# Reading a minibinder's interface with a DUF3310 protein

The target is a DUF3310 domain-containing protein, or possibly one domain of it, and the binder is an 84-residue helical miniprotein. All structures and binding effects described here come from computation, not experiment.

Target sequence: MYRFNEDEIVKEALAYIESTYAGHYVGNRAGDKKEEIQTIDVWRTLGIESESCQSNILKYIMRYGKKDGFNKKDLLKVIHYTVLLWHFTQDED

Starting design: MSERFEELVEKFEKALKELLEADDEDEIDDKMDKADEAFFEVAMFAVENLGSDGGEDPRKEVRKLPRLYVDVLAKAAERRRKKQ

Backbone model:
């Protein structure tokens, strides 16, 4: 049993991450934008994905609880970049 | 290295300096967005110009910037904490 709704929160975070993929394929310019995926691919091409995930995690943590209050979207961003950072660094050892 | 690349890097470095000097939360928030936009401009220019500069590889210079950005963000967070 989860005392702090961990399972529900993780499910919501996964749904958020999934939605970032759907938006990239829907625009009528379809290609509207793969802007988030494109940004990640740019980082990987340059070999800067680890630190770029870290800077984004820091940015959204610094934003959380400030100007926009306790904005859930800021935490969803942090979780998404943390998942990516884990993925990109798991083989660094 | 091209003049355009150097201009984009200087724009990013200026944004980082402004972020370190920001005094209130709205200004910090604004400077973080501006630094992020400038960083992406450098990165995109570097990708678009791989192999076009006659042997100079922009990747080496670009790879120095993300650590700087992380370090500046960490310093900005610490400065904010001390103001409490």
């Amino acid at each position: 049993m989860y005392r702090f709704n961990e399972d529900e929160i993780v499910k919501e975070a996964l749904a958020y991450i999934e939605s970032t993929y759907a938006g990239h394929y829907v625009g009528n310019r379809a290609g509207d934008k793969k802007e988030e995926i494109q940004t990640i691919d740019v980082w990987r091409t340059l070999g800067i994905e680890s630190e770029s995930c870290q800077s984004n995690i820091l940015k959204y943590i610094m934003r959380y609880g400030k100007k926009d209050g306790f904005n859930k979207k800021d935490l969803l961003k942090v979780i998404h970049y943390t998942v990516l950072l884990w993925h990109f660094t798991q083989d660094e050892d | 290295m091209s003049e355009r690349f150097e201009e984009l890097v200087e724009k990013f470095e200026k944004a980082l300096k402004e972020l370190l000097e920001a005094d209130d939360e709205d200004e910090i928030d604004d400077k973080m967005d501006k630094a992020d936009e400038a960083f992406f401009e450098v990165a995109m220019f570097a990708v678009e110009n791989l192999g076009s500069d006659g042997g100079e590889d922009p990747r080496k210079e670009v790879r120095k910037l993300p650590r700087l950005y992380v370090d500046v963000l960490a310093k900005a967070a610490e400065r904010r904490r001390k103001k409490q």

The binder lays its second and third helices against a mostly helical face of the target. On helix 2, Asp29, Asp33 and Asp36 form salt bridges with target Arg63 and Lys59, while Val47 rests on target Val42, Thr45 and Leu46. Helix 3 runs from target Leu46 and Ile48, past Glu51, Ser55 and Leu58, to Met62 and Lys66.

Each design is compared with the reference, meaning the best design so far. Changes are always made in the binder.

## 1. Arg80→Trp

Arg80→Trp is predicted to worsen binding. On helix 3, the arginine hydrogen-bonds to the backbone of target Met62 and lies against Met62 and Lys66. Tryptophan keeps the packing and removes a positive charge from beside the lysine, but loses the hydrogen bond. That bond seems to be worth more than the relief from repulsion.

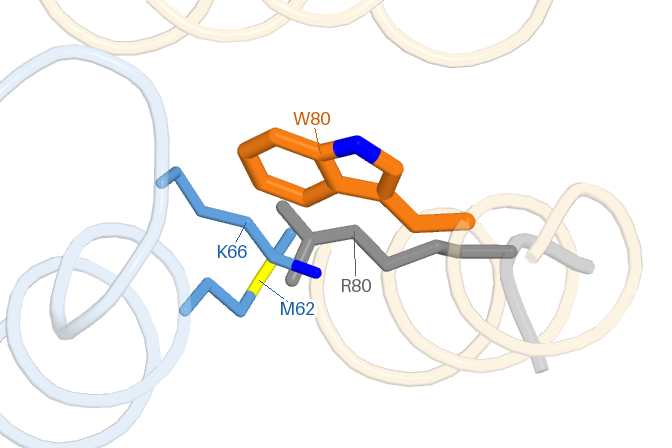
Arg80→Trp beside target Met62 and Lys66, with the old side chain in gray, the new one in orange and target residues in blue. Here and below, any dashes link polar atoms that lie close in one sampled model; a bond that most other predictions lack is treated as absent in the text.

## 2. Glu25→Trp/Asp33→Glu

With Glu25→Trp/Asp33→Glu, the complex is expected to form less readily. Both positions are on helix 2. Glu25 touches only target Lys66, whereas tryptophan also covers Met62 and Arg63. Meanwhile, the longer acid at position 33 loses the salt bridge to target Arg63. Weaker charge pairing may outweigh the extra packing, though the two effects cannot be separated.

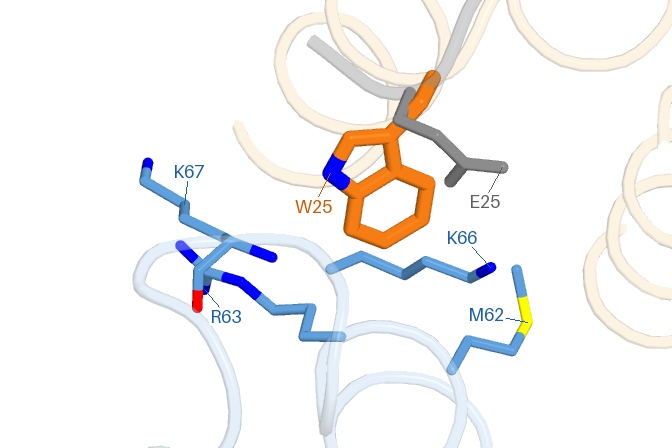
Glu25→Trp with target Met62, Arg63, Lys66 and Lys67.

## 3. Asp36→Val

A binder carrying Asp36→Val is predicted to hold the target far more loosely. Asp36, on helix 2, both packs against target Lys59 and forms a salt bridge with it. Valine hardly reaches the lysine and cannot balance its charge, which probably explains the large loss.

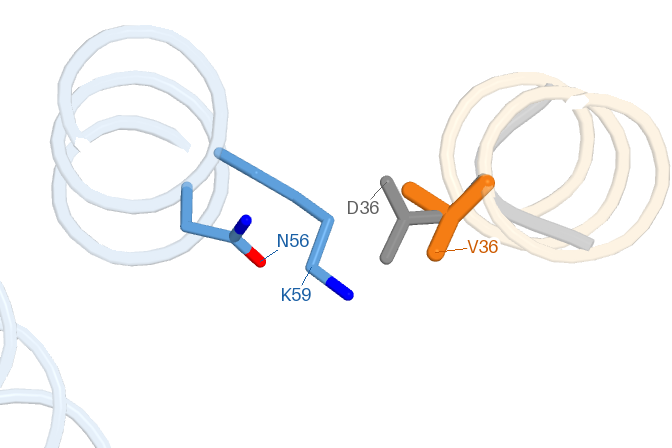
Asp36→Val with target Asn56 and Lys59.

## 4. Val47→Tyr

Val47→Tyr strengthens predicted binding. Late in helix 2, tyrosine keeps valine's contacts with target Val42 and Thr45 but gives up Leu46, which binder Leu50 now covers. Binder Phe40 loses its contact with target Thr39. The broad ring plausibly suits this largely nonpolar patch, although the neighboring adjustments may contribute. This design becomes the reference.

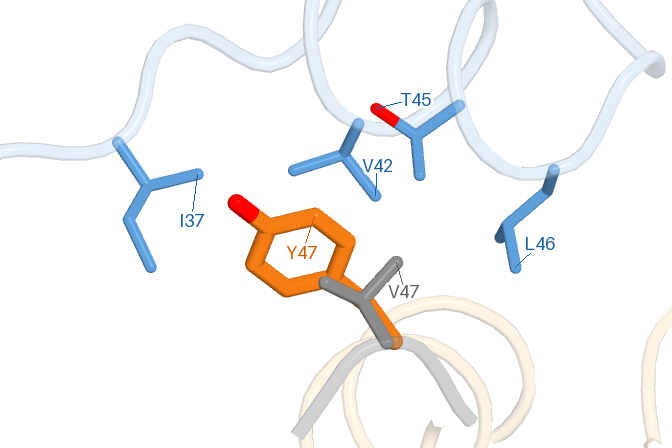
Val47→Tyr with target Ile37, Val42, Thr45 and Leu46.

## 5. Leu73→Asp

The change is Leu73→Asp, and the computed outcome is a steep decline in binding. From helix 3, leucine sits against target Ser55 and Leu58. Aspartate only grazes these and Met62. The likely cost is twofold: packing disappears, and a charge that prefers water is placed beside greasy side chains.

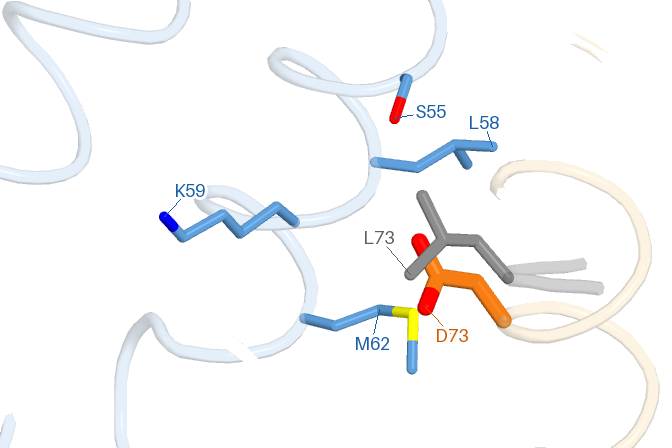
Leu73→Asp with target Ser55, Leu58, Lys59 and Met62.

## 6. Asp33→Ser

With Asp33→Ser, predicted binding holds about steady. A hydrogen bond to target Arg63 replaces the salt bridge, and binder Ala46 gains contact with target Leu46. Position 33 apparently can do without its charge when a polar link remains. The reference keeps aspartate.

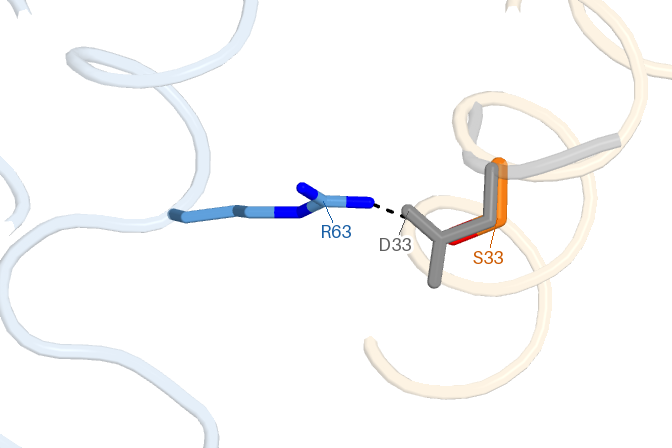
Asp33→Ser with target Arg63.

## 7. Asp57→Glu

After Asp57→Glu, the complex should form about as readily, according to the prediction. Neither acid makes lasting contact with the target from this loop position. Binder Arg59 loses its packing on target Leu46 at no evident cost. The change is not carried forward.

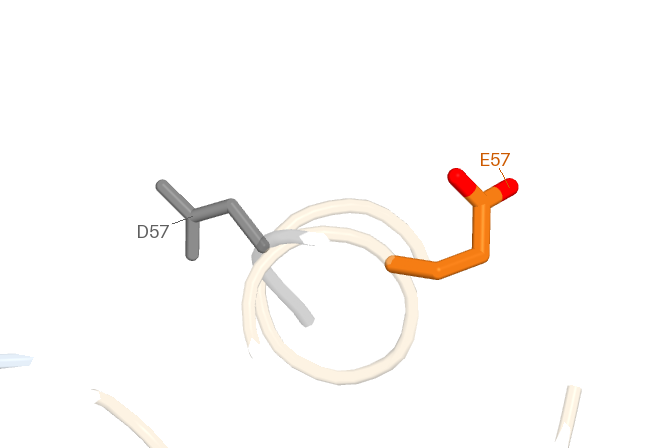
Asp57→Glu, with no target residue near enough to be drawn.

## 8. Ala46→Phe

The Ala46→Phe binder is modelled as binding more loosely. In the reference, this helix 2 alanine only brushes target Leu46. Phenylalanine packs against it, but binder Arg63 loses contact with target Ile48. The ring may disturb its neighbors, a reminder that an added contact need not improve the whole interface.

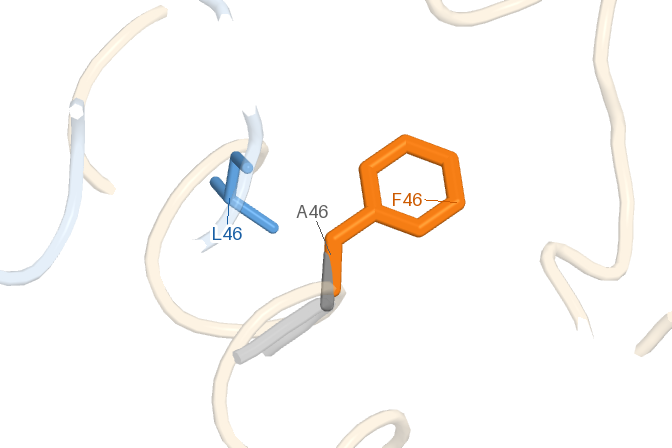
Binder Ala46→Phe with target Leu46.

## 9. Met44→Arg/Arg80→Ile

Met44→Arg/Arg80→Ile weakens predicted binding. On helix 2, methionine packs on target Val42, while its replacement lies against Ile37. Isoleucine at position 80 loses the hydrogen bond to the backbone of target Met62 and scarcely touches that residue. A new salt bridge between binder Glu25 and target Lys66 does not compensate. Losing the hydrogen bond echoes design 1, but either change could be responsible.

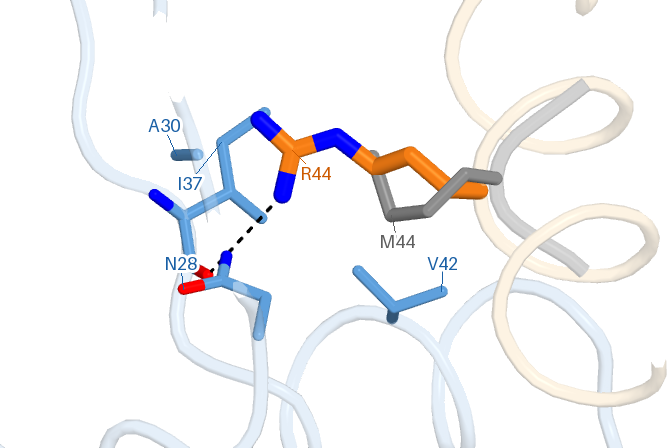
Met44→Arg with target Asn28, Ala30, Ile37 and Val42.

## 10. Glu25→Asp/Leu73→Ile

Here the changes are Glu25→Asp/Leu73→Ile, and the predicted result is a decline. Position 25 still touches target Lys66, position 73 still meets Ser55 and Leu58, and binder Asp33 even gains a salt bridge to target Lys59. These contacts do not explain the loss. Isoleucine branches nearer the backbone and may fit less well, but the shorter acid could also matter.

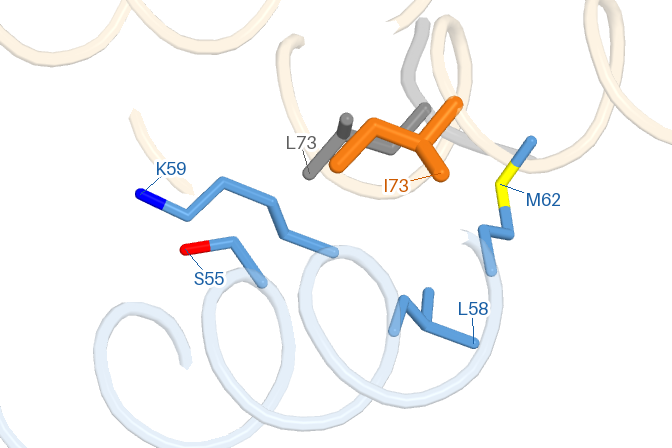
Leu73→Ile with target Ser55, Leu58, Lys59 and Met62.

## 11. Tyr69→Leu

For Tyr69→Leu, the computed verdict is improved binding. Both side chains pack on target Ser55 from helix 3, and binder Asp33 gains a salt bridge to target Lys59. That bridge also appears in design 10, so it does not guarantee a gain. Perhaps the smaller leucine lets the helices settle more comfortably. This design, which retains Tyr47, becomes the reference.

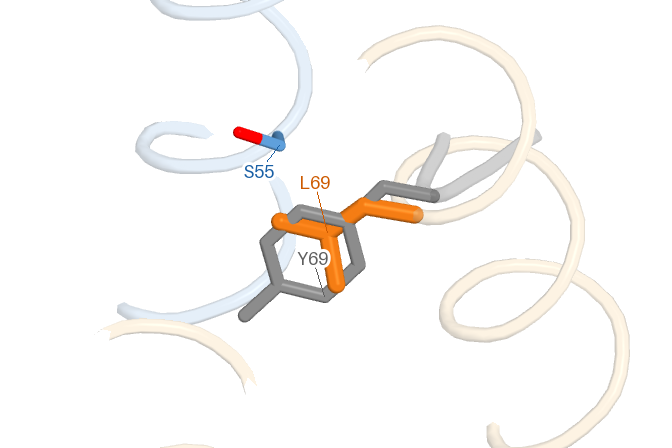
Tyr69→Leu with target Ser55.

## 12. Glu25→Leu/Leu73→Val

If the binder takes Glu25→Leu/Leu73→Val, the complex is predicted to form much less readily. In the current reference, Leu73 reaches target Ser55, Leu58 and Met62, but valine retains only Leu58. Leucine at position 25 makes little contact with target Lys66, and binder Asp29 loses its salt bridge to target Arg63. Packing and charge pairing both suffer, so neither change can take all the blame.

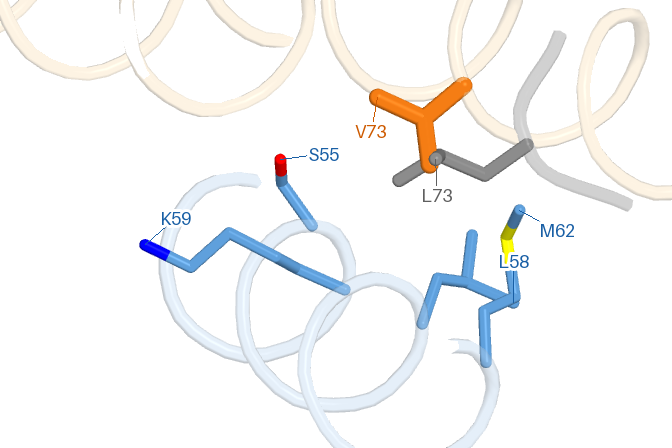
Leu73→Val with target Ser55, Leu58, Lys59 and Met62.

## 13. Val62→Ala/Arg63→Gln

With Val62→Ala/Arg63→Gln, the binder is expected to bind much like the reference. On helix 3, alanine gives up most of valine's contact with target Ile48. Glutamine loses target Gly47 but preserves the arginine's packing on Ile48 and its hydrogen bond to the Leu46 backbone. Binder Ala46 also gains contact with target Leu46. A neutral donor thus seems adequate at position 63. Neither change is kept.

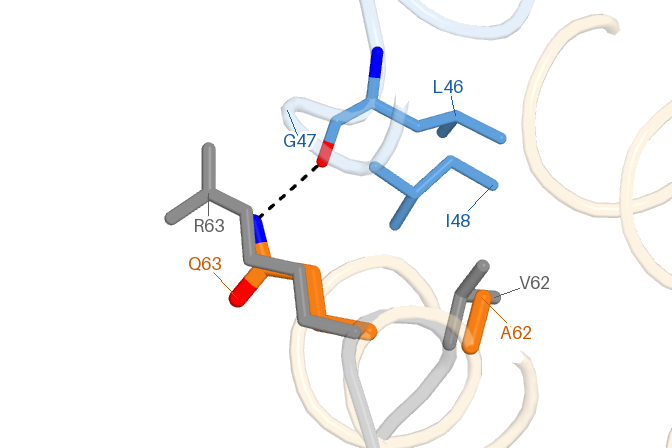
Binder Val62→Ala/Arg63→Gln with target Leu46, Gly47 and Ile48.

## 14. Phe39→Leu/Phe40→Gln

Phe39→Leu/Phe40→Gln strengthens binding in the model. In the current reference, these helix 2 rings touch target Ile48 and Thr39, respectively. Leu39 has no steady target contact, while Gln40 packs against target Trp43 and hydrogen-bonds to it. An amide suits tryptophan, whose ring offers both a flat surface and an NH group. This is a plausible source of the gain, but neither change is tested alone. Both enter the new reference.

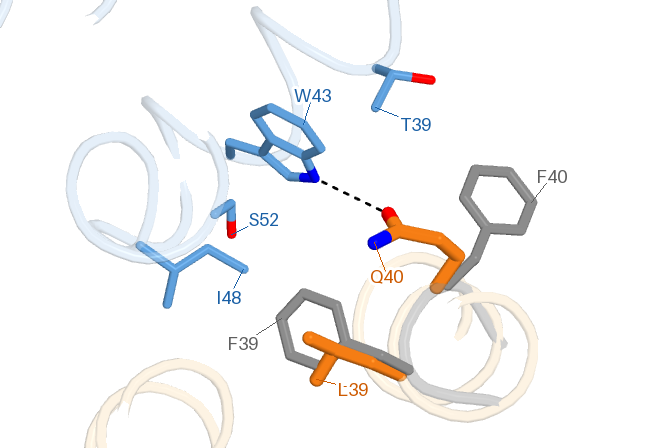
Phe39→Leu/Phe40→Gln with target Thr39, Trp43, Ile48 and Ser52.

## 15. Pro66→Ala

The change Pro66→Ala brings essentially no difference in predicted binding. Alanine packs on target Ile48 and Glu51 from helix 3, as proline does. Elsewhere, binder Arg63 loses its hydrogen bond to the target Leu46 backbone, and binder Asp29 gains contact with target Lys67. Either compact side chain appears to fit, and proline stays.

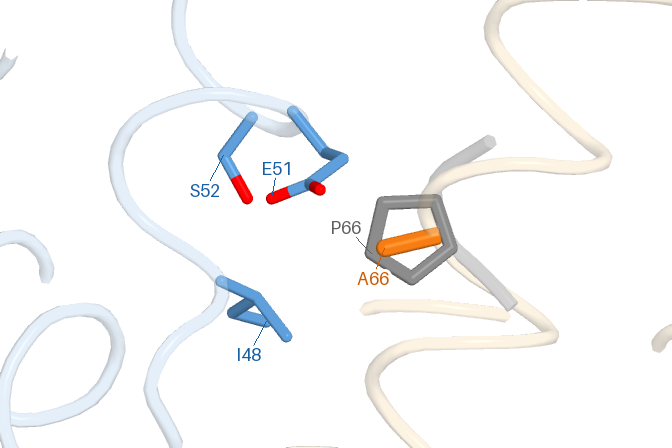
Pro66→Ala with target Ile48, Glu51 and Ser52.

## 16. Arg67→Lys

Predicted binding stays roughly level with Arg67→Lys. Lysine still lies against target Glu51 from helix 3, but the salt bridge is gone. This particular bridge seems to add little, at least while a positive side chain remains nearby. The reference is unchanged.

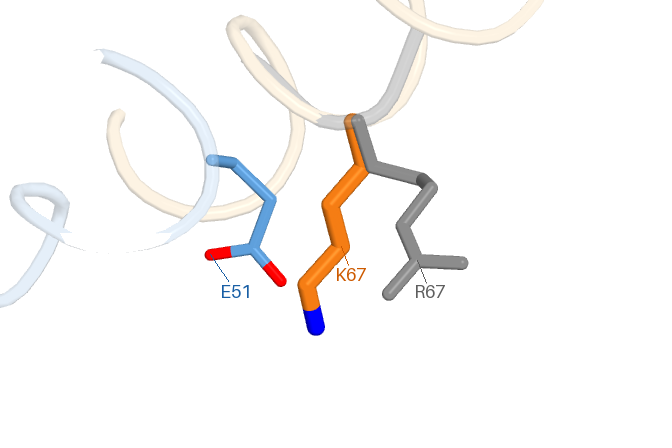
Arg67→Lys with target Glu51.

## 17. Pro66→Ala/Lys83→Asn

With Pro66→Ala/Lys83→Asn, the complex is expected to form about as readily. Alanine again preserves the packing on target Ile48 and Glu51. Position 83, at the end of helix 3, has no stable target contact as either lysine or asparagine. The result agrees with design 15, and neither change is adopted.

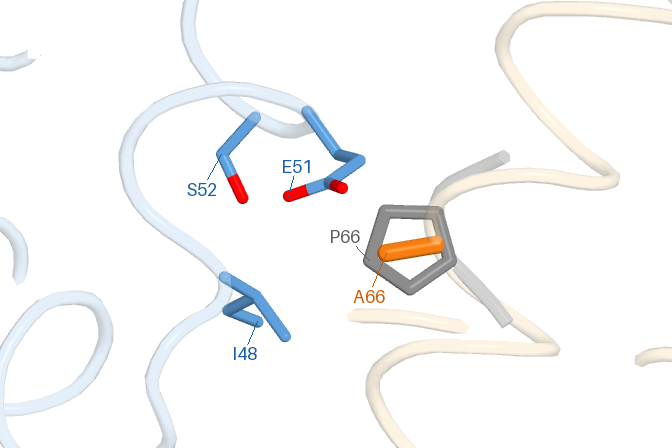
Pro66→Ala with target Ile48, Glu51 and Ser52.

## What the predictions favor

The best is design 14, which carries Phe39→Leu/Phe40→Gln/Val47→Tyr/Tyr69→Leu. It is predicted to bind far better than the starting design, and its interface is modelled with confidence.

Final design: MSERFEELVEKFEKALKELLEADDEDEIDDKMDKADEALQEVAMFAYENLGSDGGEDPRKEVRKLPRLLVDVLAKAAERRRKKQ

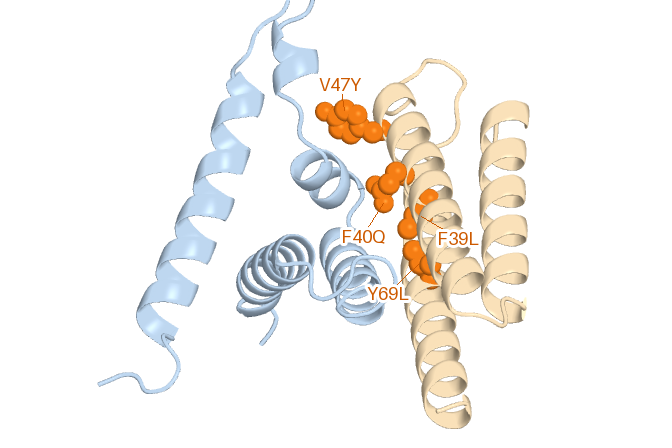
The final complex, with the target in pale blue, the binder in pale orange and side chains that differ from the start as orange spheres.

The predictions favor acids on helix 2 facing target Lys59 and Arg63, with the clearest evidence for binder Asp36. On helix 3, they favor Leu73 against target Ser55 and Leu58, the smaller leucine over tyrosine at position 69, and Arg80 donating a hydrogen bond to the target Met62 backbone. Toward the other end of the site, binder Tyr47 suits target Val42 and Thr45, and binder Gln40, tested only alongside Leu39, pairs with target Trp43.

Binder positions 33, 57, 62, 63, 66, 67 and 83 accept certain modest changes with little predicted effect. The changes to avoid are those that remove the acid at binder position 36, put a charge at 73, add a bulky ring at 46 or sacrifice the hydrogen bond at 80. Isoleucine and valine at 73 also look unpromising, although each is tested only together with a change at position 25.